A nanobody against a Butyrivibrio helix-turn-helix domain

The binder covers a patch of helices and short loops where an aromatic ring and small hydrophobic side chains sit among acidic residues. This surface belongs to the XRE-family helix-turn-helix domain of a DNA-binding transcriptional regulator from an unclassified Butyrivibrio. Nothing here is measured: every structure and every effect on binding comes from a computational prediction.

Target: MKIDYVEVGKRIREFREKLDLTQEDLAFAIGTSAAYVSEMERAVKKPSLEKLYEMGEVLGVTVNDFIYPAAINDSIIAGLKSGLLKRISRYTLDEQSILLDNLDSIVNIVSTK

Starting nanobody: QVQLQESGGGLVQAGGSLRLSCAASERTGTIYVMGWFRQAPGREREFLAQIRWSTGDSYYAESVKDRTTISRDNAKNTVYLEMNNLNADDTGIYFCAALAKRPDQKPPFYMYWGQGTQVTVSS

Computed backbone of the complex, before any changes:
Amino acid sequence: MKIDYVEVGKRIREFREKLDLTQEDLAFAIGTSAAYVSEMERAVKKPSLEKLYEMGEVLGVTVNDFIYPAAINDSIIAGLKSGLLKRISRYTLDEQSILLDNLDSIVNIVSTK
Amino acid sequence: QVQLQESGGGLVQAGGSLRLSCAASERTGTIYVMGWFRQAPGREREFLAQIRWSTGDSYYAESVKDRTTISRDNAKNTVYLEMNNLNADDTGIYFCAALAKRPDQKPPFYMYWGQGTQVTVSS
Repeated sequence: MKIDYVEVGKRIREFREKLDLTQEDLAFAIGTSAAYVSEMERAVKKPSLEKLYEMGEVLGVTVNDFIYPAAINDSIIAGLKSGLLKRISRYTLDEQSILLDNLDSIVNIVSTK
Repeated sequence: QVQLQESGGGLVQAGGSLRLSCAASERTGTIYVMGWFRQAPGREREFLAQIRWSTGDSYYAESVKDRTTISRDNAKNTVYLEMNNLNADDTGIYFCAALAKRPDQKPPFYMYWGQGTQVTVSS
């Protein structure tokens, strides 16, 4: 599986525009030039992992939000989170804490088979 | 909202030094980055320098990096710009800028601008 940097560039632009930030504003935030931001959005340059992380902090998203297609990724992640939360939410907060504290032990038992 | 107040502008002799400060108001949210731009008459606004508030890491425009220093005082919410070896091309309005979260928001960050301070290089 390869990273689709055209999609990464589109996601950068989309998240930036939702916050009404210019390319110059984003460049100011992450310590680079406005030209470099434009090049990343147009997939002329590939952002480093560090730059993706920095942009994520500014834009309120994660590195994964840049890498996966927004519609498919958001739908899949939302469905998984909803399903997990539904299964766990029937327990009290104390019970949830106990379950999470013991999660590694359960995984170890399963993986030894 | 963030309120930014620049000081230290005025008339400077060619070859001299510029020392500016910019204080962010007490009503600021969490500052992420502060920095400086300038605008000469009839020209577009030009980036000069920025500093990451949490780490002190800085980034400079190539055209001025050899004679410019940006620094900050976290306790006073103040950023400083020092530029040496000034010439007539350095004349213009110098603006402080900040990217900050408001206390009641998560995200977005907002870009804030000072009113600007005039710097004039004589001779």

Numbering runs sequentially along each chain, with no antibody scheme, and swaps are always in the binder. At the outset, binder Val33, Phe37, Phe47, Gln50, Ala97 and Met111 surround target Phe28, while framework Arg45 forms a salt bridge with target Glu24. Each mutant is built on the current lead, initially this design, and compared with it.

1. Quick check on p.Gly35Arg + p.Ala98Leu + p.Leu99Tyr + p.Met111Val: gain, loss, or wash? A large predicted loss. No reliable complex emerges, so the new contacts are unknown. In the lead, Gly35 and Ala98 graze target Phe28, Leu99 rests on target Ala29, and Met111 lies against target Asp25 and Phe28. Enlarging two small residues beside that ring may cause crowding.

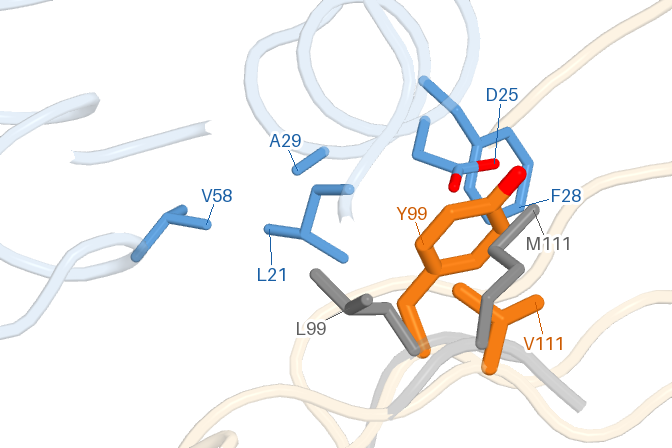
p.Leu99Tyr + p.Met111Val laid onto the lead's pose near target Asp25, Phe28 and Ala29, with old side chains gray, new ones orange and target residues blue. These views use one predicted model apiece and draw its polar contacts as dashes; the text follows the consensus of the predictions, so the two can differ.

2. Does p.Tyr32Arg + p.Tyr59Thr + p.Ala98Ser + p.Pro107Glu make the binder stick better? No, predicted binding stays roughly level, and the lead is kept. In CDR1, Arg32 replaces tyrosine's hydrogen bond to target Glu57 with a salt bridge and bonds to the target's Ala29 backbone. Thr59 keeps target Gly31 but loses Thr32, perhaps offsetting this. Ser98 and Glu107 remain marginal contacts.

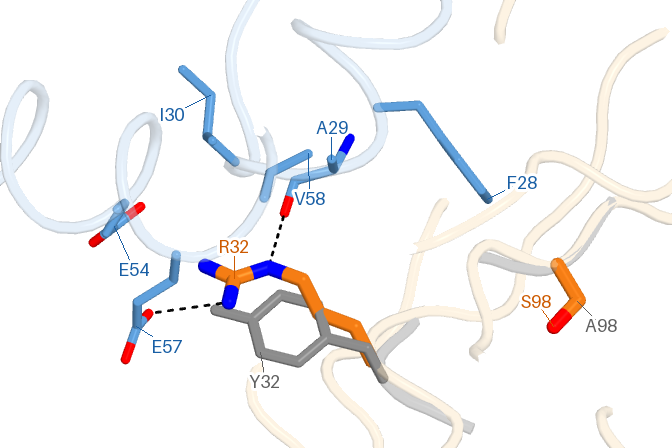
p.Tyr32Arg + p.Ala98Ser near target Phe28, Ala29 and Glu57, with the lead laid onto the mutant's pose.

3. What happens to binding with p.Ala98Leu + p.Pro107Ile? It is predicted to fall sharply, with no dependable docking. Both original CDR3 residues only brush the target, Ala98 at Phe28 and Pro107 at Gly60. Leucine may be too bulky where serine fits, though losing proline could also loosen the loop.

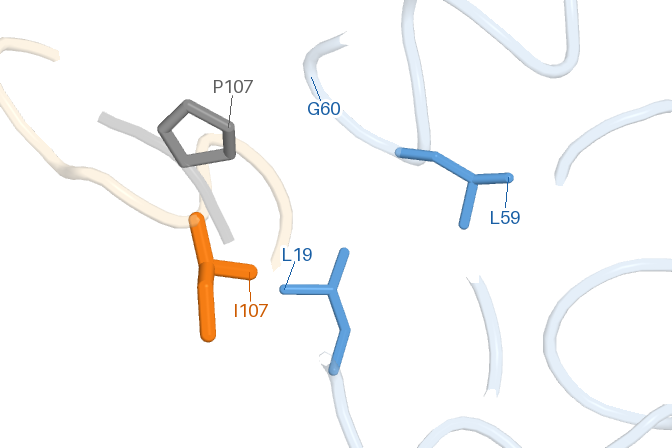
p.Pro107Ile beside target Leu19, Leu59 and Gly60.

4. Is p.Gly35Asn + p.Tyr59Trp + p.Leu99Tyr + p.Phe109Trp stronger or weaker than the current lead? Much weaker in the model, which cannot place it confidently. All four side chains grow, at sites facing target Phe28, Gly31, Ala29 and Val58 respectively. As in mutant 1, Gly35 is lost and Tyr99 appears, so both are suspects.

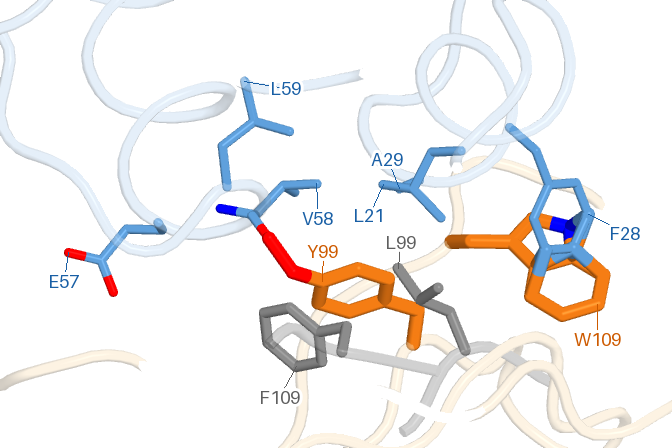
p.Leu99Tyr + p.Phe109Trp near target Leu21, Ala29 and Val58.

5. Gain, loss, or wash for p.Tyr32Asp + p.Tyr59Ala + p.Pro107Asn + p.Phe109Leu? A predicted loss. Asp32 gives up tyrosine's contacts with target Ala29, Glu57 and Val58, plausibly because it is short and repelled by the glutamate. Ala59 loses target Thr32. Asn107 gains a hydrogen bond to target Asp20 and Leu109 reaches target Leu21, but these additions apparently do not compensate.

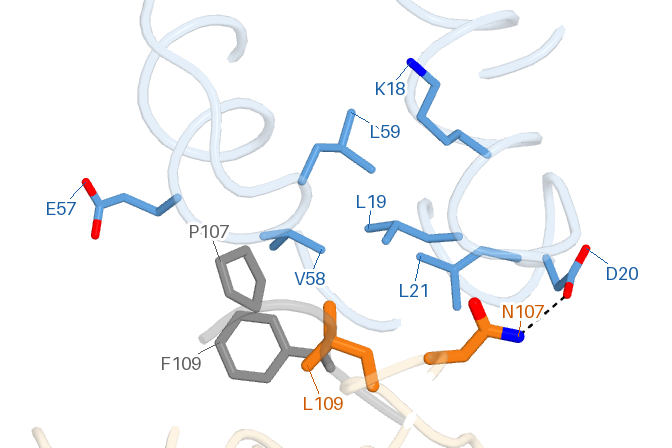
p.Phe109Leu + p.Pro107Asn near target Asp20, Leu21 and Val58.

6. Would p.Val33Tyr + p.Ala98Met + p.Leu99Ala + p.Phe109Leu tighten the grip? No, the prediction is far worse and offers no trustworthy pose. Val33 and Ala98 lie by target Phe28, where large replacements may not fit. Meanwhile, trimming Leu99 and Phe109 removes hydrophobic bulk that covers target Ala29 and Val58.

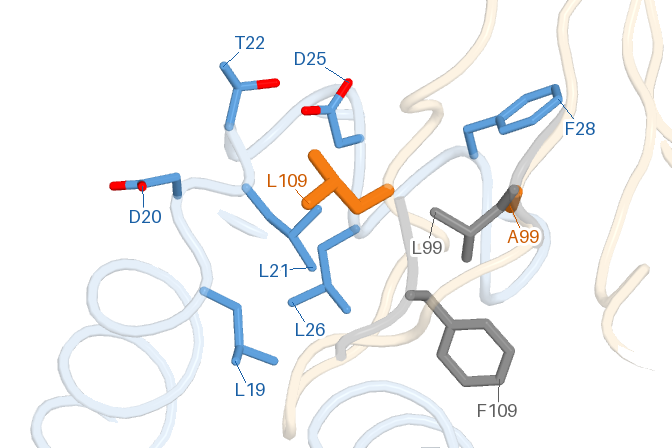
p.Phe109Leu + p.Leu99Ala laid onto the lead's pose near target Leu21, Asp25 and Phe28.

7. Where does binding go with p.Tyr59Pro + p.Ala97Leu + p.Phe109Tyr? Steeply down, by prediction, and the docking becomes uncertain. Ala97 sits directly against target Phe28, so leucine may intrude on the ring's space. Proline removes the tyrosine covering target Gly31 and Thr32 and could distort the binder's strand. The hydroxyl added at 109, by target Val58, cannot be judged separately.

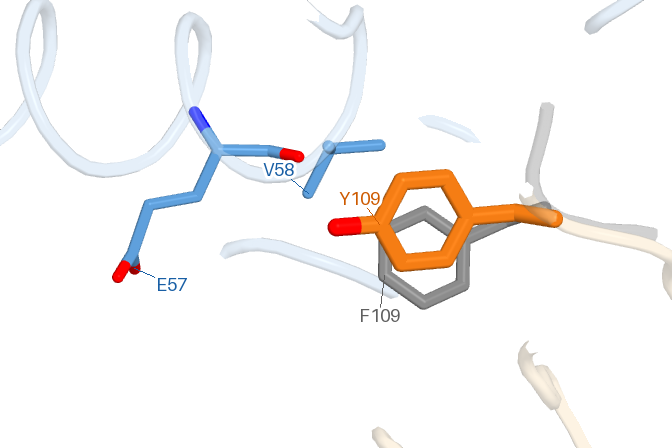
p.Phe109Tyr laid onto the lead's pose beside target Glu57 and Val58.

8. Which describes p.Gly35Trp + p.Pro107Ser + p.Pro108Arg + p.Met111Trp, a stronger binder or a weaker one? A far weaker one in the model, with no settled placement. Two tryptophans now occupy sites bordering target Phe28, probably overfilling them. CDR3 also loses two stiffening prolines, including Pro108, its contact with target Leu19.

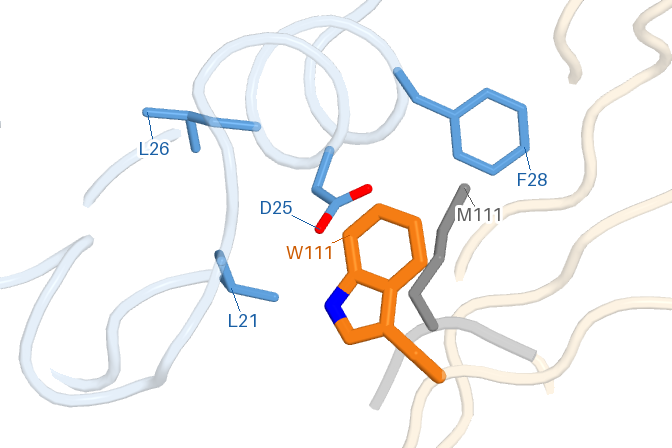
p.Met111Trp laid onto the lead's pose near target Leu21, Asp25 and Phe28.

9. Is p.Leu99Phe + p.Ala100Ile + p.Pro107Arg a gain, a loss, or a wash? A predicted gain, and it becomes the current lead. Where Leu99 meets only target Ala29, Phe99 spans Leu21, Ala29 and Val58, a hydrophobic patch suited to a broad ring. Binder Tyr59 also picks up a hydrogen bond to the target's Ser33 backbone. Ile100 and Arg107 make no lasting contact, so Phe99 is the likeliest contributor, though it is not tested alone.

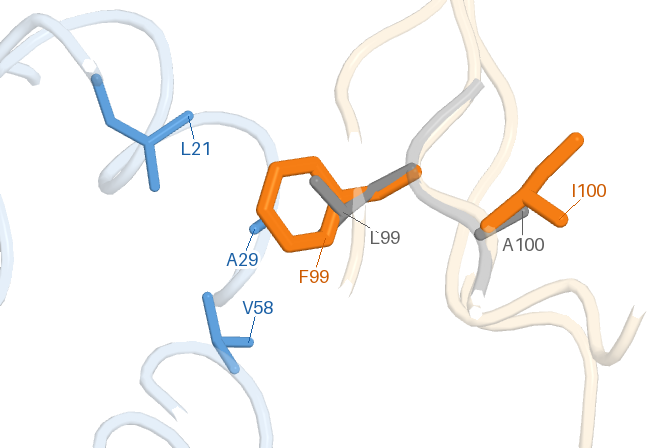
p.Leu99Phe + p.Ala100Ile near target Leu21, Ala29 and Val58, with the previous lead laid onto the mutant's pose.

10. Does p.Gly35Phe + p.Gln50Glu + p.Arg52Gln + p.Phe99Gln improve binding? No, it is predicted to be much worse, and no credible complex forms. Gln50 in CDR2 hydrogen-bonds to the target's Phe28 backbone, and glutamate lacks its donor group. The mutant also removes Arg52's salt bridge to target Glu54, strips the ring from 99 and adds bulk at 35. Any of these could be costly.

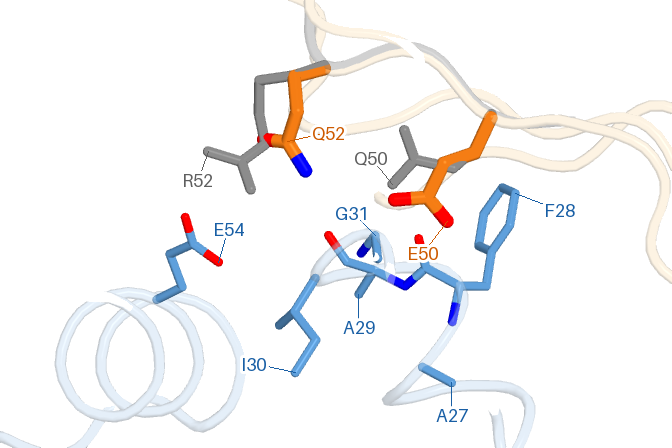
p.Gln50Glu + p.Arg52Gln laid onto the lead's pose near target Phe28, Gly31 and Glu54.

11. What does p.Val33Met + p.Lys106Arg do to binding? It likely goes down, according to the model. Met33 keeps valine's contact with target Phe28 but loses Ala29, while Arg106 merely skims target Leu19. Binder Phe99 gains target Phe28, but Phe47, Gln50 and Tyr59 each lose a contact, suggesting that the longer methionine nudges the interface out of register.

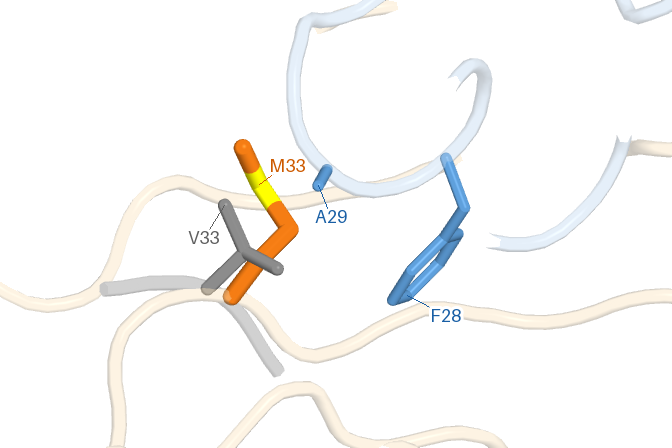
p.Val33Met beside target Phe28 and Ala29.

12. Stronger or weaker with p.Val33Thr + p.Gln50Pro + p.Arg52Tyr + p.Phe99Leu? Far weaker as modelled, with no reliable pose. Proline cannot supply Gln50's hydrogen bond, and tyrosine cannot form Arg52's salt bridge. Thr33 puts a hydroxyl at a hydrophobic contact with target Phe28 and Ala29. Leu99 docks well enough in the starting design, so it seems unlikely to explain the collapse alone.

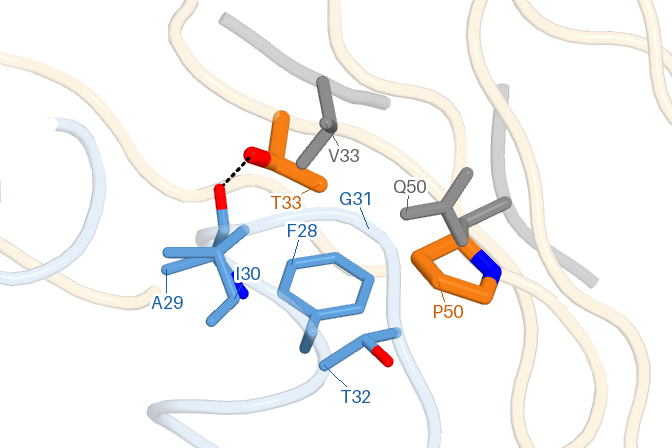
p.Gln50Pro + p.Val33Thr near target Phe28, Ala29 and Gly31.

13. Quick check on p.Gly35Pro + p.Gln50His + p.Ala98Tyr: gain, loss, or wash? A heavy predicted loss, without a convincing complex. All three sites border target Phe28. Histidine may miss the backbone bond that glutamine makes, tyrosine may crowd position 98, and proline could disrupt the binder's strand at 35.

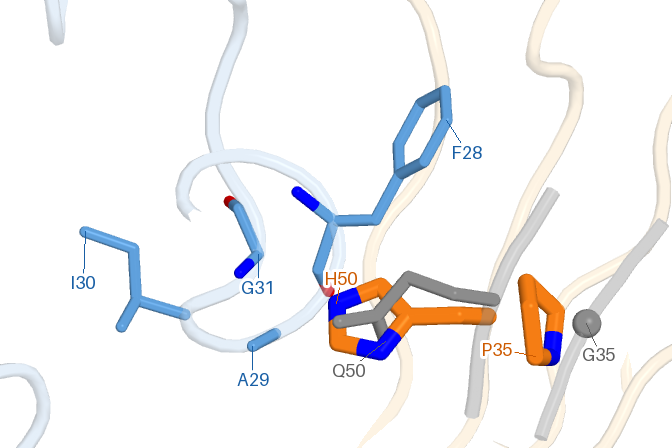
p.Gln50His + p.Gly35Pro near target Phe28, Ala29 and Gly31.

14. Does p.Asp57Arg + p.Phe109Tyr help the binder hold on? Yes, predicted binding improves, and this mutant takes over as the current lead. Binder Asp57 makes no steady contact, whereas Arg57 forms salt bridges with target Glu50 and Glu54, a charge reversal that suits this acidic helix. Tyr109 keeps target Glu57 but lets go of Val58. Binder Arg52 gains a bridge to target Glu57, and Phe99 extends to target Asp25 and Phe28. The arginine looks the likelier cause, but neither swap is isolated.

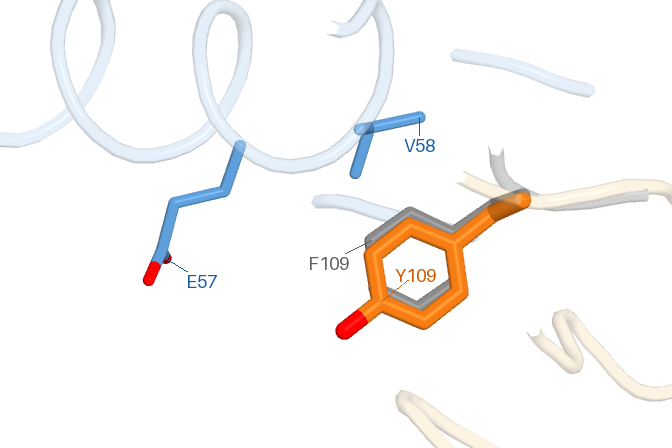
p.Phe109Tyr beside target Glu57 and Val58.

15. How does binding respond to p.Tyr109Trp + p.Tyr110Lys? It is predicted to drop. Trp109 trades packing on target Glu57 for a bond to its backbone and contact with Val58. However, binder Phe99 loses target Asp25, and Pro108 loses target Leu59 and Gly60. Neither residue at 110 holds a target contact, so any harm from lysine is probably indirect, perhaps through the shape of CDR3.

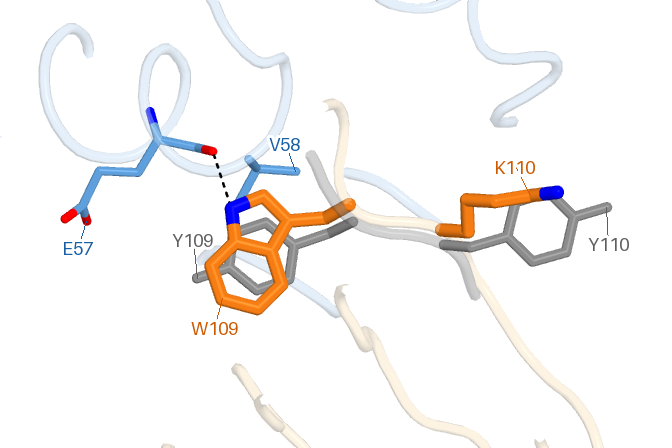
p.Tyr109Trp + p.Tyr110Lys beside target Glu57 and Val58.

16. Is p.Val33Pro + p.Lys106Arg + p.Pro108Ser the stronger binder or the weaker? Much the weaker in the prediction, although it still docks. Pro33 preserves valine's contacts and Arg106 makes none. Ser108 abandons target Leu19, Leu59 and Gly60, and binder Tyr32 and Arg52 both release target Glu57. Pro108 may therefore serve as both a hydrophobic contact and a brace for the loop.

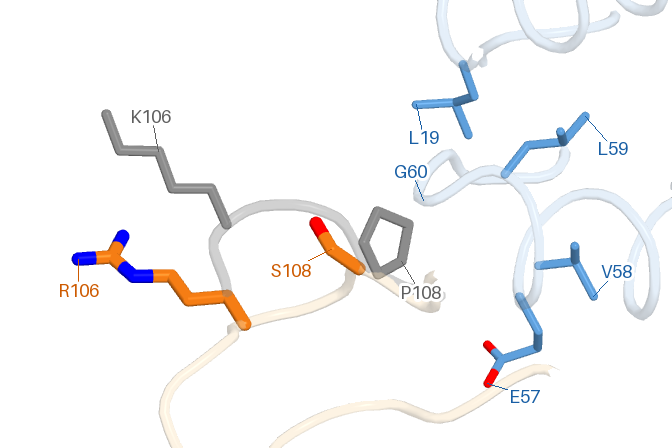
p.Pro108Ser + p.Lys106Arg near target Leu19, Leu59 and Gly60.

17. Gain, loss, or wash with p.Val33Ala + p.Gln105Ile + p.Tyr109Trp + p.Met111Thr? A predicted gain, making this the current lead. Trp109 shifts from target Glu57 onto Leu21 and Val58, hydrogen-bonding to the latter's backbone. Thr111 exchanges methionine's packing for a hydrogen bond to target Asp25. Ala33 now only grazes target Phe28, and Ile105 makes no lasting contact. Binder Phe47 gains target Gly31 and Thr32 and Gln50 bonds to the Ala29 backbone, while Tyr59 and Pro108 shed some contacts. Smaller residues at 33 and 111 may let the binder reseat, which could explain why Trp109 fares differently here than in mutant 15.

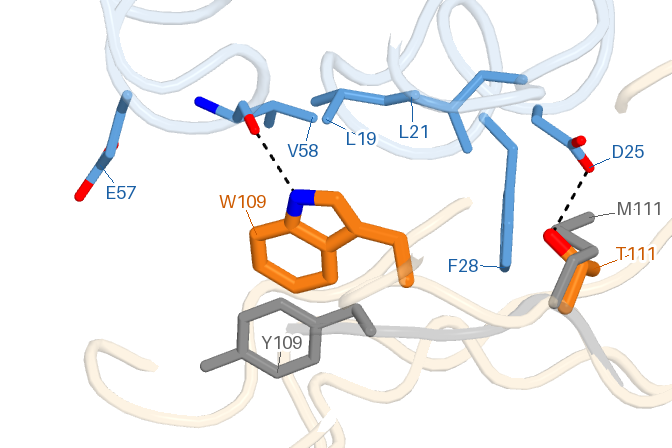
p.Tyr109Trp + p.Met111Thr near target Leu21, Asp25 and Val58, with the previous lead laid onto the mutant's pose.

18. Does p.Gln50Leu + p.Ala98Leu + p.Thr111Ser make the binder stick better? No, predicted binding falls a long way, and no dependable pose remains. Leucine cannot make Gln50's hydrogen bonds to the target backbone at Phe28 and Ala29, and position 98 is again enlarged. Serine keeps a hydroxyl that could reach target Asp25, so it seems the mildest swap.

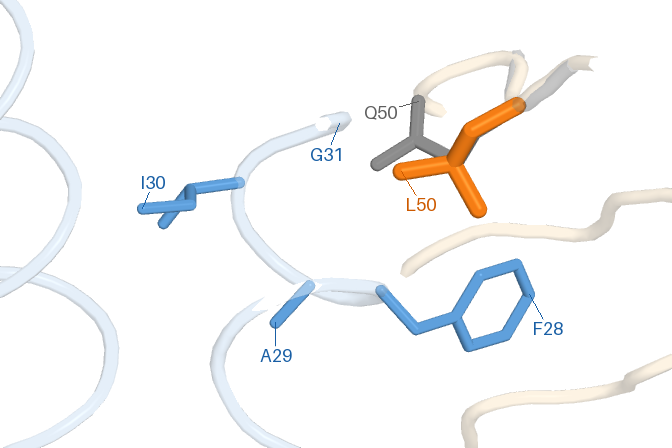
p.Gln50Leu laid onto the lead's pose near target Phe28, Ala29 and Gly31.

The best design overall is mutant 17, which carries the swaps from mutants 9 and 14, with position 109 finally tryptophan. Its interface is confidently modelled, and it is predicted to bind far better than the starting nanobody.

Final design: QVQLQESGGGLVQAGGSLRLSCAASERTGTIYAMGWFRQAPGREREFLAQIRWSTGRSYYAESVKDRTTISRDNAKNTVYLEMNNLNADDTGIYFCAAFIKRPDIKRPWYTYWGQGTQVTVSS

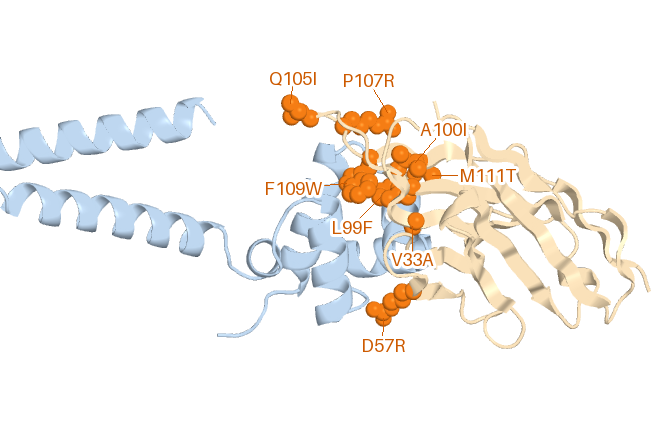
The whole final complex, with the target pale blue, the binder pale orange and side chains that differ from the start as orange spheres.

What does this target want from a binder? The predictions favor a snug pocket around target Phe28, formed by binder Phe37, Phe47, Gln50, Ala97 and Phe99, with Gln50 also bonding to the target backbone. They favor aromatics on the neighboring hydrophobic patch: Phe99 and, in the right company, Trp109 over target Leu21 and Val58, with Tyr32 alongside and Pro108 on target Leu19. The acidic rim suits positive charges and hydrogen-bond donors. In the final model, binder Arg45, Arg52, Arg57 and Arg107 pair with target Glu24, Glu57, Glu50 and Asp20 respectively, and binder Thr111 and Tyr59 bond to target Asp25 and Glu54.

The predictions argue against bulk at binder positions 33, 97 and 98, against replacing Gly35, Gln50 or Pro108, and against an acidic residue at 32. Because every swap is made alongside others, these preferences are inferences from combinations.